Student: Which surface of the target, a CENP-V/GFA domain-containing protein from Gammaproteobacteria, does this nanobody cover?

Tutor: It covers the C-terminal tail and a neighbouring patch of strands rich in aromatic residues. The structures and outcomes we discuss are computed: plausible, but untested by experiment.

Student: Here are the sequences, each numbered sequentially rather than by an antibody scheme.

Target: MHHFGKCLCGAVRYQISGPITDVIYCHCSQCKKQSGSAFMAFGSVKHTALQISGADSLQSYCASENAERKFCRNCGSTLFWQHCGNYGKTYSCFALGTLDTEFKPQDWQHYYTDDKASWFEIQDGHRQYGTEP

Starting nanobody, our first template: DVQLVESGGGVVQPGGSLRLSCVASGYPVEDMMVGWYRQAPGKEREKVAHIFPFHHTPYADSAKGRFTISRDESKNTVYLQMNSLRPEDTAAYYCRAAVDSAKTYYWGQGTLVTVSS

Here is the predicted structure of the unmutated complex.
Amino acid sequence: MHHFGKCLCGAVRYQISGPITDVIYCHCSQCKKQSGSAFMAFGSVKHTALQISGADSLQSYCASENAERKFCRNCGSTLFWQHCGNYGKTYSCFALGTLDTEFKPQDWQHYYTDDKASWFEIQDGHRQYGTEP
Amino acid sequence: DVQLVESGGGVVQPGGSLRLSCVASGYPVEDMMVGWYRQAPGKEREKVAHIFPFHHTPYADSAKGRFTISRDESKNTVYLQMNSLRPEDTAAYYCRAAVDSAKTYYWGQGTLVTVSS
């Protein structure tokens, strides 16, 4: 499977030469603030299947110890979300909205729905998980 | 129905280690979100660590760098490895599972961890 994507201005571009897996719609407060949206949609790819051009235009922000958030410093597009745990040793997460190629996921899951935006309703029937007791 | 049984609690000295186990039955553990929570006497139950079906493992600030959550699918078990234990880690520890989009959670009965000299 082969995919292409880029930021809004085109300074950062990437190719994906492997499967996109583990599609997550993340409703956590950090993802909402970074995207300005009800949630941020991510897919996962192995590091070895991801090739980035224009990486000098990427800037990182670590809002917490859980992840490094990478965006284009020229246009602000969110591009990558890097886990700091064991999963991130093998996989990179990337923002699905930056794909230029068609992608039809078979499944996705909603994470951190305790923080779901009050003005948004989940109606897709996919699994929802929150961590609050 | 899903059942969860915790084990591995005990009394340890500060700086010691324990591994908690949460054995699940009735559903494959790899298709659940499983979390560890703890409750000290007189305090509210608080989250410690979670493992999601898609392998994400968030930790509470109090657990980062010291605790590791993991899953063994062949034994249908989730583990919490607790290292560098401190007296403030003393609590009853519970595992909780979520299977589907329903807001139904399954709780274990808990296992007691005491950290004292």

What does mutating serine 101 to proline in CDR3 do?

Tutor: That variant is predicted to bind much more weakly. Ser101 only grazes the target's tail from Gly125 to Gln128, and proline makes no lasting contact. The binder's His56 also loses target His83, and its Ala98 loses target Tyr129. Proline's rigid backbone may distort the loop.

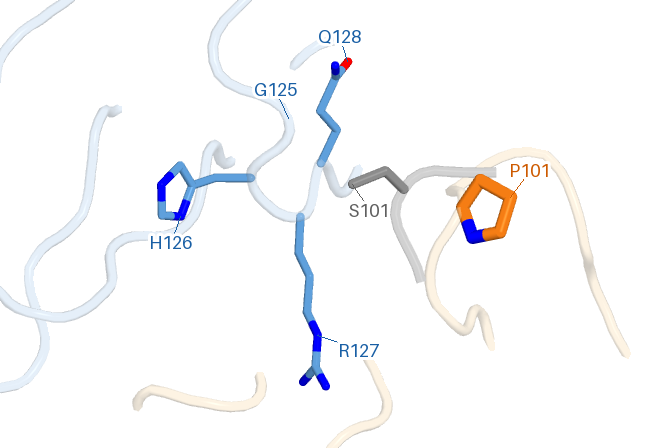
Serine 101 to proline near target Gly125 to Gln128, with the old side chain gray, the new one orange and target residues blue. Only one of the repeated predictions is pictured each time, with dashes for its possible hydrogen bonds; some don't hold up in repeat predictions, and the text doesn't count them.

Student: And proline 53 to glutamine with histidine 56 to glutamine, both in CDR2?

Tutor: Predicted binding is far weaker. In the template, Pro53 rests on target Gln109 and Tyr129, while His56 lies against target Ile24, His83 and Tyr111, hydrogen-bonding to His83. The variant cannot be placed reliably. Flexible polar chains may fit worse than rings, though either mutation could be responsible.

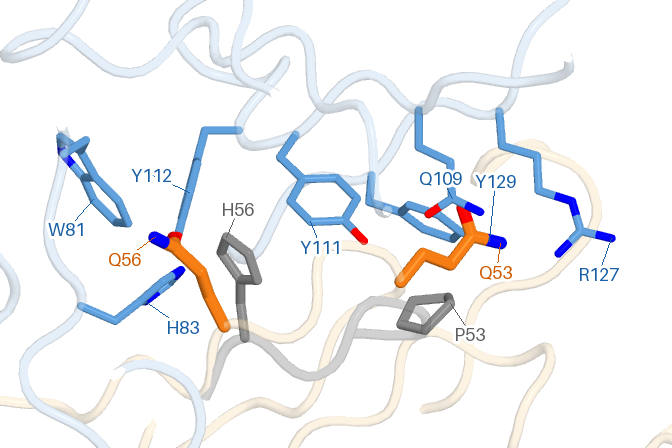
Both glutamine mutations, overlaid on the template's pose near target His83, Gln109, Tyr111 and Tyr129.

Student: What about phenylalanine 54 to leucine in CDR2, plus aspartate 100 to phenylalanine in CDR3?

Tutor: Expect much weaker binding. Phe54 covers target Asp22, Val23, Ile24, Gln109 and Tyr111, whereas Asp100 just brushes target Arg127 and Gln128. No dependable pose emerges. Leucine may miss the ring's broad contact, but its effect is not isolated.

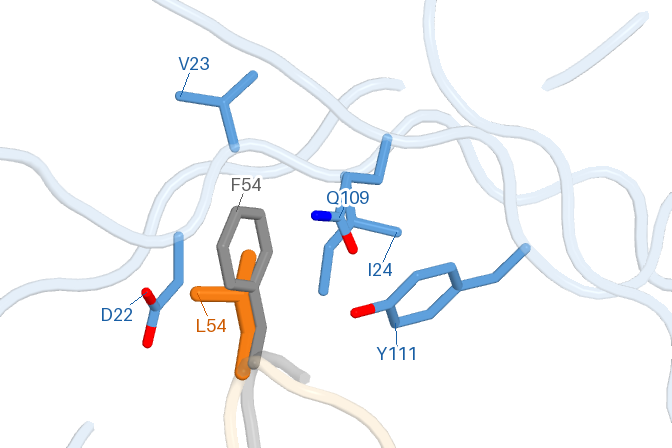
Phenylalanine 54 to leucine, overlaid on the template's pose near target Asp22, Ile24, Gln109 and Tyr111.

Student: How does histidine 55 to glycine in CDR2 fare?

Tutor: It is predicted to bind more tightly and becomes the template. His55 leans on target Tyr87, which glycine hardly reaches. The binder's Phe54 loses target Tyr111 and its His56 loses target Ile24, but three hydrogen bonds appear: His56 to target Tyr111, and the binder's Thr57 and Tyr59 backbones to target His83 and Asn66. Glycine's small size and flexibility probably let the loop reseat.

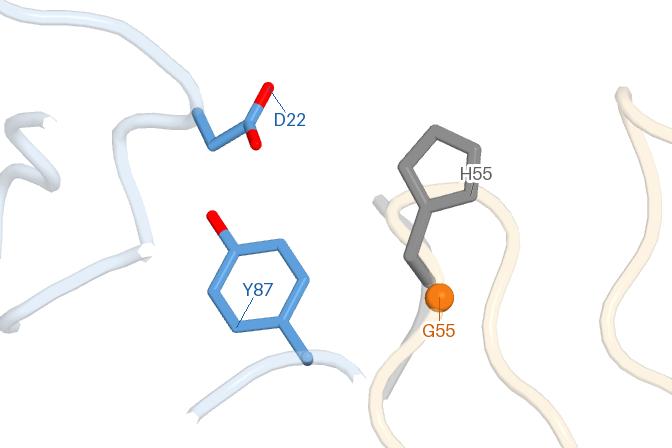
Histidine 55 to glycine beside target Asp22 and Tyr87.

Student: Next is histidine 50 to threonine with phenylalanine 54 to histidine, in CDR2.

Tutor: The prediction is much weaker binding. His50 sits against target Thr131 and Phe54 against target Asp22, Ile24 and Gln109, but the variant's placement is uncertain. Threonine is shorter and histidine more polar than what they replace, so either could weaken the packing.

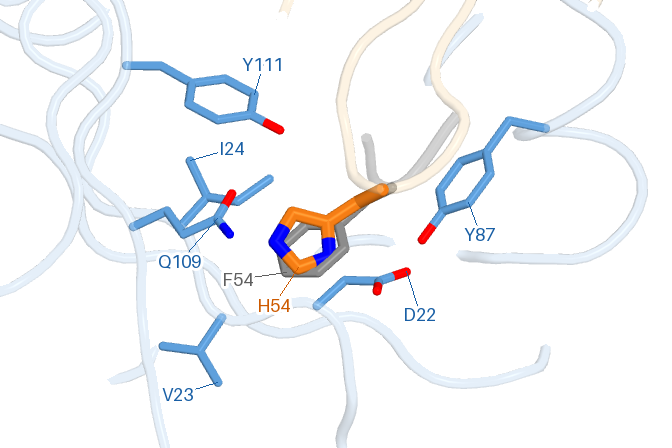
Phenylalanine 54 to histidine near target Asp22, Ile24 and Gln109.

Student: What of serine 101 to aspartate with tyrosine 105 to alanine, in CDR3?

Tutor: This pair is predicted to bind more tightly, and both mutations join Gly55 in the template. Where serine skims target Gln128, Asp101 pairs backbones with it, lies on target Tyr129 and hydrogen-bonds to the backbone of target Gly130. Ala105 gives up tyrosine's faint touch on Gly130. The binder's Ala102 and Arg45 gain target Gln128 and Pro133 respectively, although its Arg96 loses a bond to target Glu132. Aspartate may grip the exposed backbone while alanine makes room, but the credit cannot be divided.

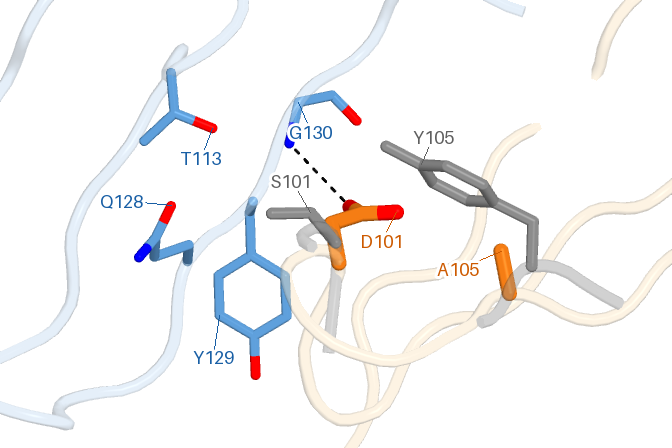
Serine 101 to aspartate and tyrosine 105 to alanine near target Gln128, Tyr129 and Gly130.

Student: And glycine 55 to leucine with threonine 57 to asparagine, in CDR2?

Tutor: Modelled binding weakens sharply. Gly55 is barely in contact with target Tyr87, and Thr57 hydrogen-bonds to target His83 through both backbone and side chain. The variant finds no convincing pose. Leucine might crowd the loop, or asparagine might miss threonine's geometry.

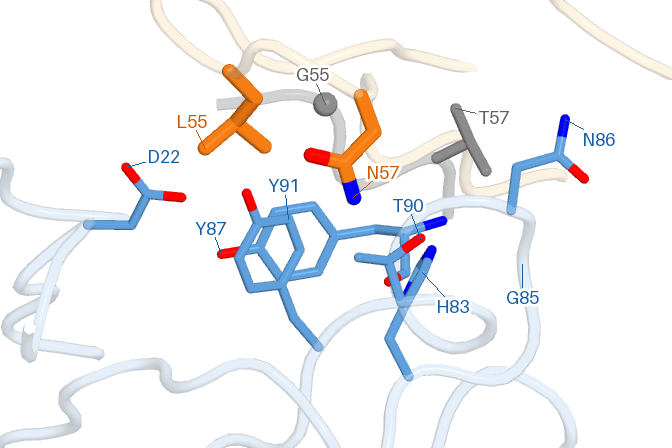
Glycine 55 to leucine and threonine 57 to asparagine, overlaid on the template's pose near target His83 and Tyr87.

Student: How about tyrosine 27 to lysine in CDR1, with alanine 102 to valine in CDR3?

Tutor: Together they are predicted to bind far more weakly. Tyr27 hydrogen-bonds to target Arg127 and Ala102 nestles against target Gln128; the variant's contacts are too uncertain to read. Lysine could repel the arginine, or valine could be too bulky.

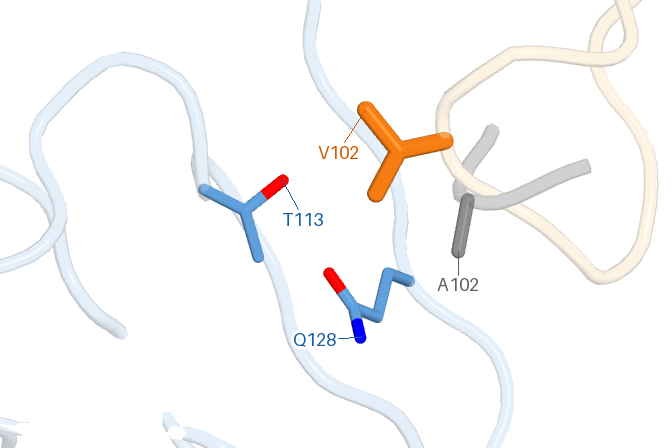
Alanine 102 to valine, overlaid on the template's pose near target Thr113 and Gln128.

Student: What happens with proline 58 to leucine in CDR2?

Tutor: It is predicted to bind more weakly. Proline only skirts target Asn66, His83 and Tyr112, while leucine packs against Asn66 and Tyr112. However, the binder's Arg96 loses its bond to target Gly130. That loss, or the loss of proline's stiffness, may outweigh the added packing.

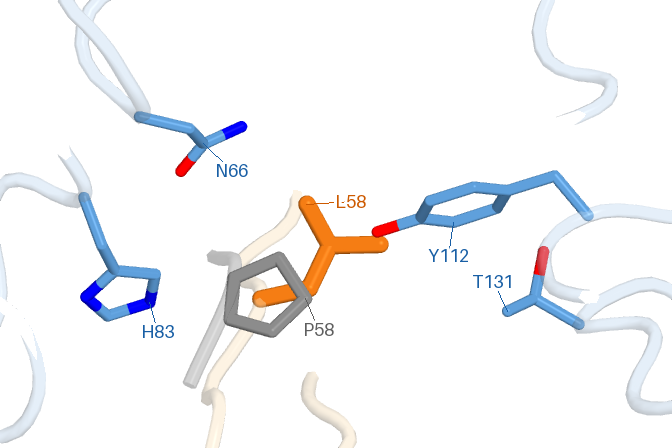
Proline 58 to leucine near target Asn66, His83 and Tyr112.

Student: And phenylalanine 52 to tyrosine in CDR2?

Tutor: Much weaker binding is predicted. Phe52 sits among target Tyr111, Tyr112 and Tyr129, and with tyrosine no trustworthy pose remains. This aromatic cluster may have neither room nor a partner for an extra hydroxyl.

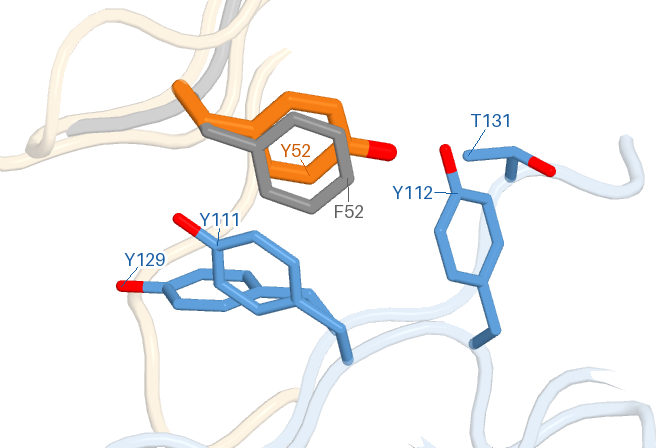
Phenylalanine 52 to tyrosine, overlaid on the template's pose among target Tyr111, Tyr112 and Tyr129.

Student: What about tyrosine 59 to phenylalanine, also in CDR2?

Tutor: This too is predicted to bind much more weakly. Both residues make the backbone bond to target Asn66. The binder's Lys64 loses target Glu65 and its His56 loses the bond to target Tyr111, despite some new CDR2 packing on target Ile24 and Gln109. The contacts don't show why the hydroxyl matters.

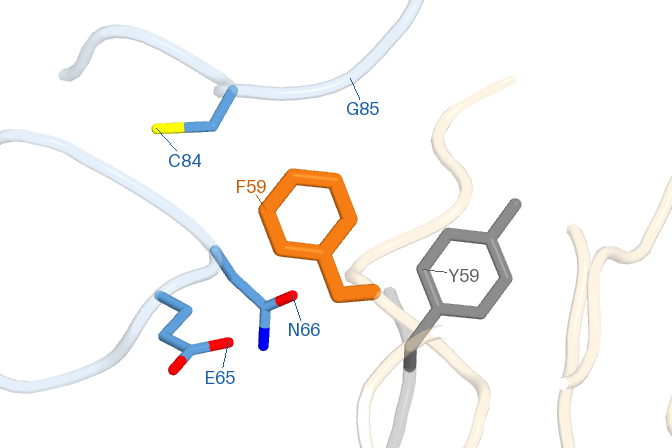
Tyrosine 59 to phenylalanine near target Glu65 and Asn66.

Student: And proline 53 to valine in the same loop?

Tutor: Computed binding is far weaker. Pro53 lies on target Tyr129, and the valine variant has no clear placement. Since the variant with glutamine here also suffers, proline's ring may both shape the loop and suit the tyrosine's face.

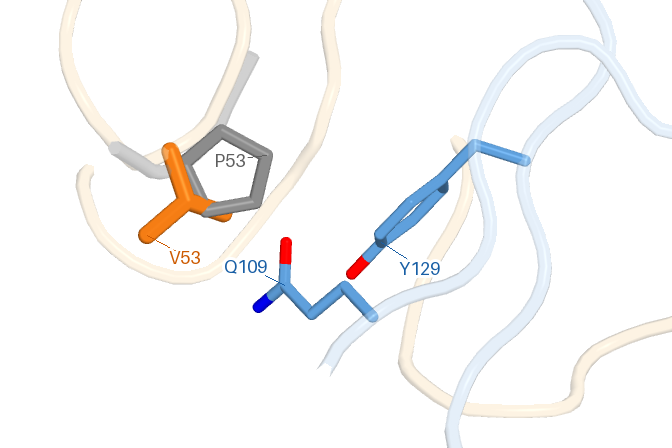
Proline 53 to valine, overlaid on the template's pose near target Gln109 and Tyr129.

Student: What follows from tyrosine 27 to valine in CDR1, with glycine 55 to arginine in CDR2?

Tutor: The variant is expected to bind much more weakly. Valine cannot make tyrosine's hydrogen bond to target Arg127, and arginine, like glycine, scarcely meets target Tyr87. A few contacts form elsewhere, but the binder's His56 bond to target Tyr111 goes, as does framework packing on target Thr131 and Pro133. Either mutation may contribute.

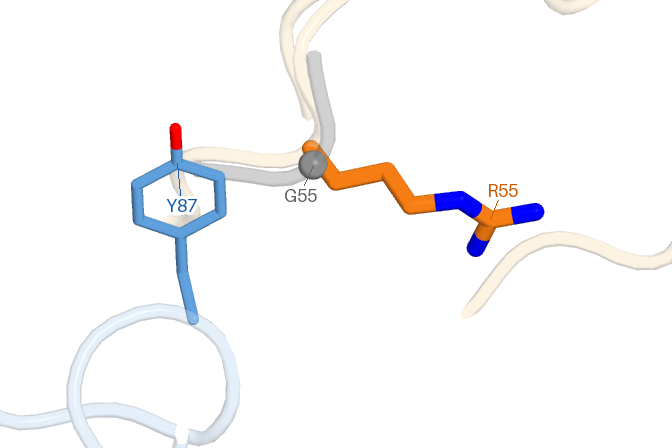
Glycine 55 to arginine beside target Tyr87.

Student: How does aspartate 100 to tyrosine in CDR3 do?

Tutor: It is predicted to bind more weakly. Asp100 lies against target Arg127 and hydrogen-bonds to the backbone of target Gln128; tyrosine only grazes them. The binder's Asp101 also loses its backbone pairing with Gln128, though its Arg96 gains target Glu132 and Pro133. A short acidic side chain probably suits this spot beside an arginine better.

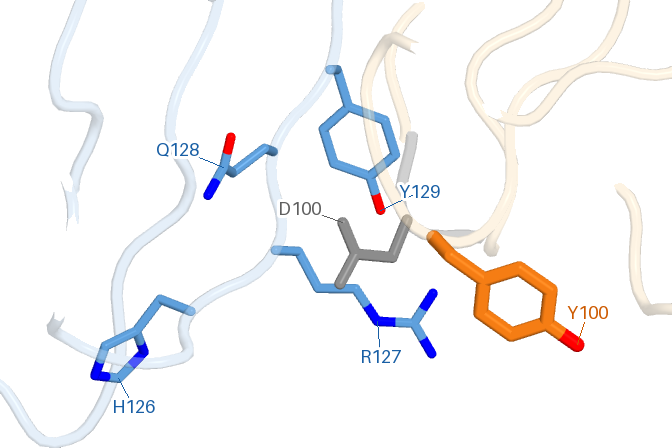
Aspartate 100 to tyrosine near target Arg127 and Gln128.

Student: And histidine 50 to glutamine with histidine 56 to glutamine, in CDR2?

Tutor: Predicted binding falls steeply. Gln50 loses histidine's contact with target Thr131. Gln56 keeps target His83 and Tyr87 but loses Trp81 and Tyr111. The nanobody shifts, and its Tyr37 and Arg45 release target Pro133. The flat rings may hold the pose, though their roles cannot be separated.

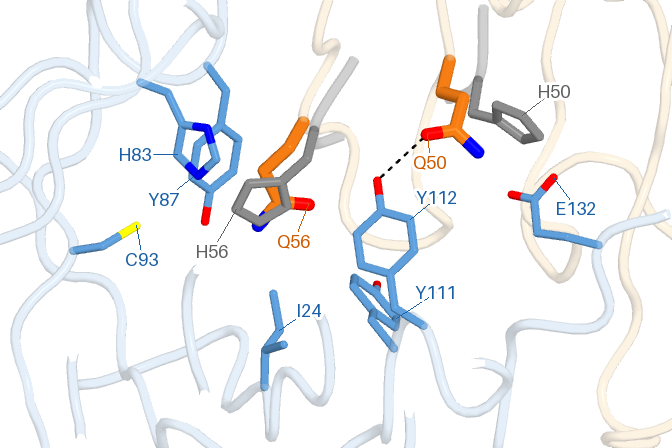
Histidines 50 and 56 to glutamine near target His83, Tyr87, Tyr111 and Tyr112.

Student: Which design is best overall?

Tutor: The template carrying histidine 55 to glycine, serine 101 to aspartate and tyrosine 105 to alanine. It is predicted to bind much more tightly than the starting nanobody.

Its sequence: DVQLVESGGGVVQPGGSLRLSCVASGYPVEDMMVGWYRQAPGKEREKVAHIFPFGHTPYADSAKGRFTISRDESKNTVYLQMNSLRPEDTAAYYCRAAVDDAKTAYWGQGTLVTVSS

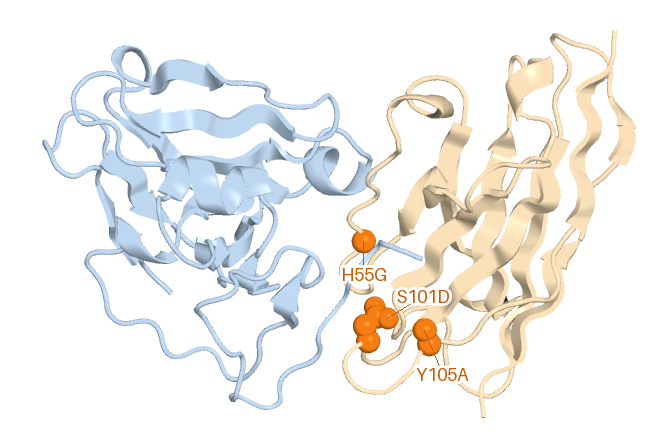
The final complex, with the target pale blue, the binder pale orange and the mutated side chains as orange spheres.

Student: So what does this target want from a binder?

Tutor: On the aromatic patch, the predictions favor rings: the binder's Phe52 and Pro53 against target Tyr129, its Phe54 over target Ile24, and its His56 among target Trp81, His83, Tyr87 and Tyr111. Glycine at binder position 55 seems to help Thr57 and Tyr59 reach their hydrogen bonds.

Along the target's tail, from Arg127 to Pro133, they favor polar partners: the binder's Tyr27, Asp100 and Asp101, the last alongside a small Ala105. Its Tyr37, Lys47, His50 and Arg96 hold the far end.

In the binder, they argue against proline at 101, tyrosine at 52 or 100, phenylalanine at 59, and replacing the prolines at 53 and 58. Bulk at 55 is also suspect, though that rests on the original histidine and on paired mutations.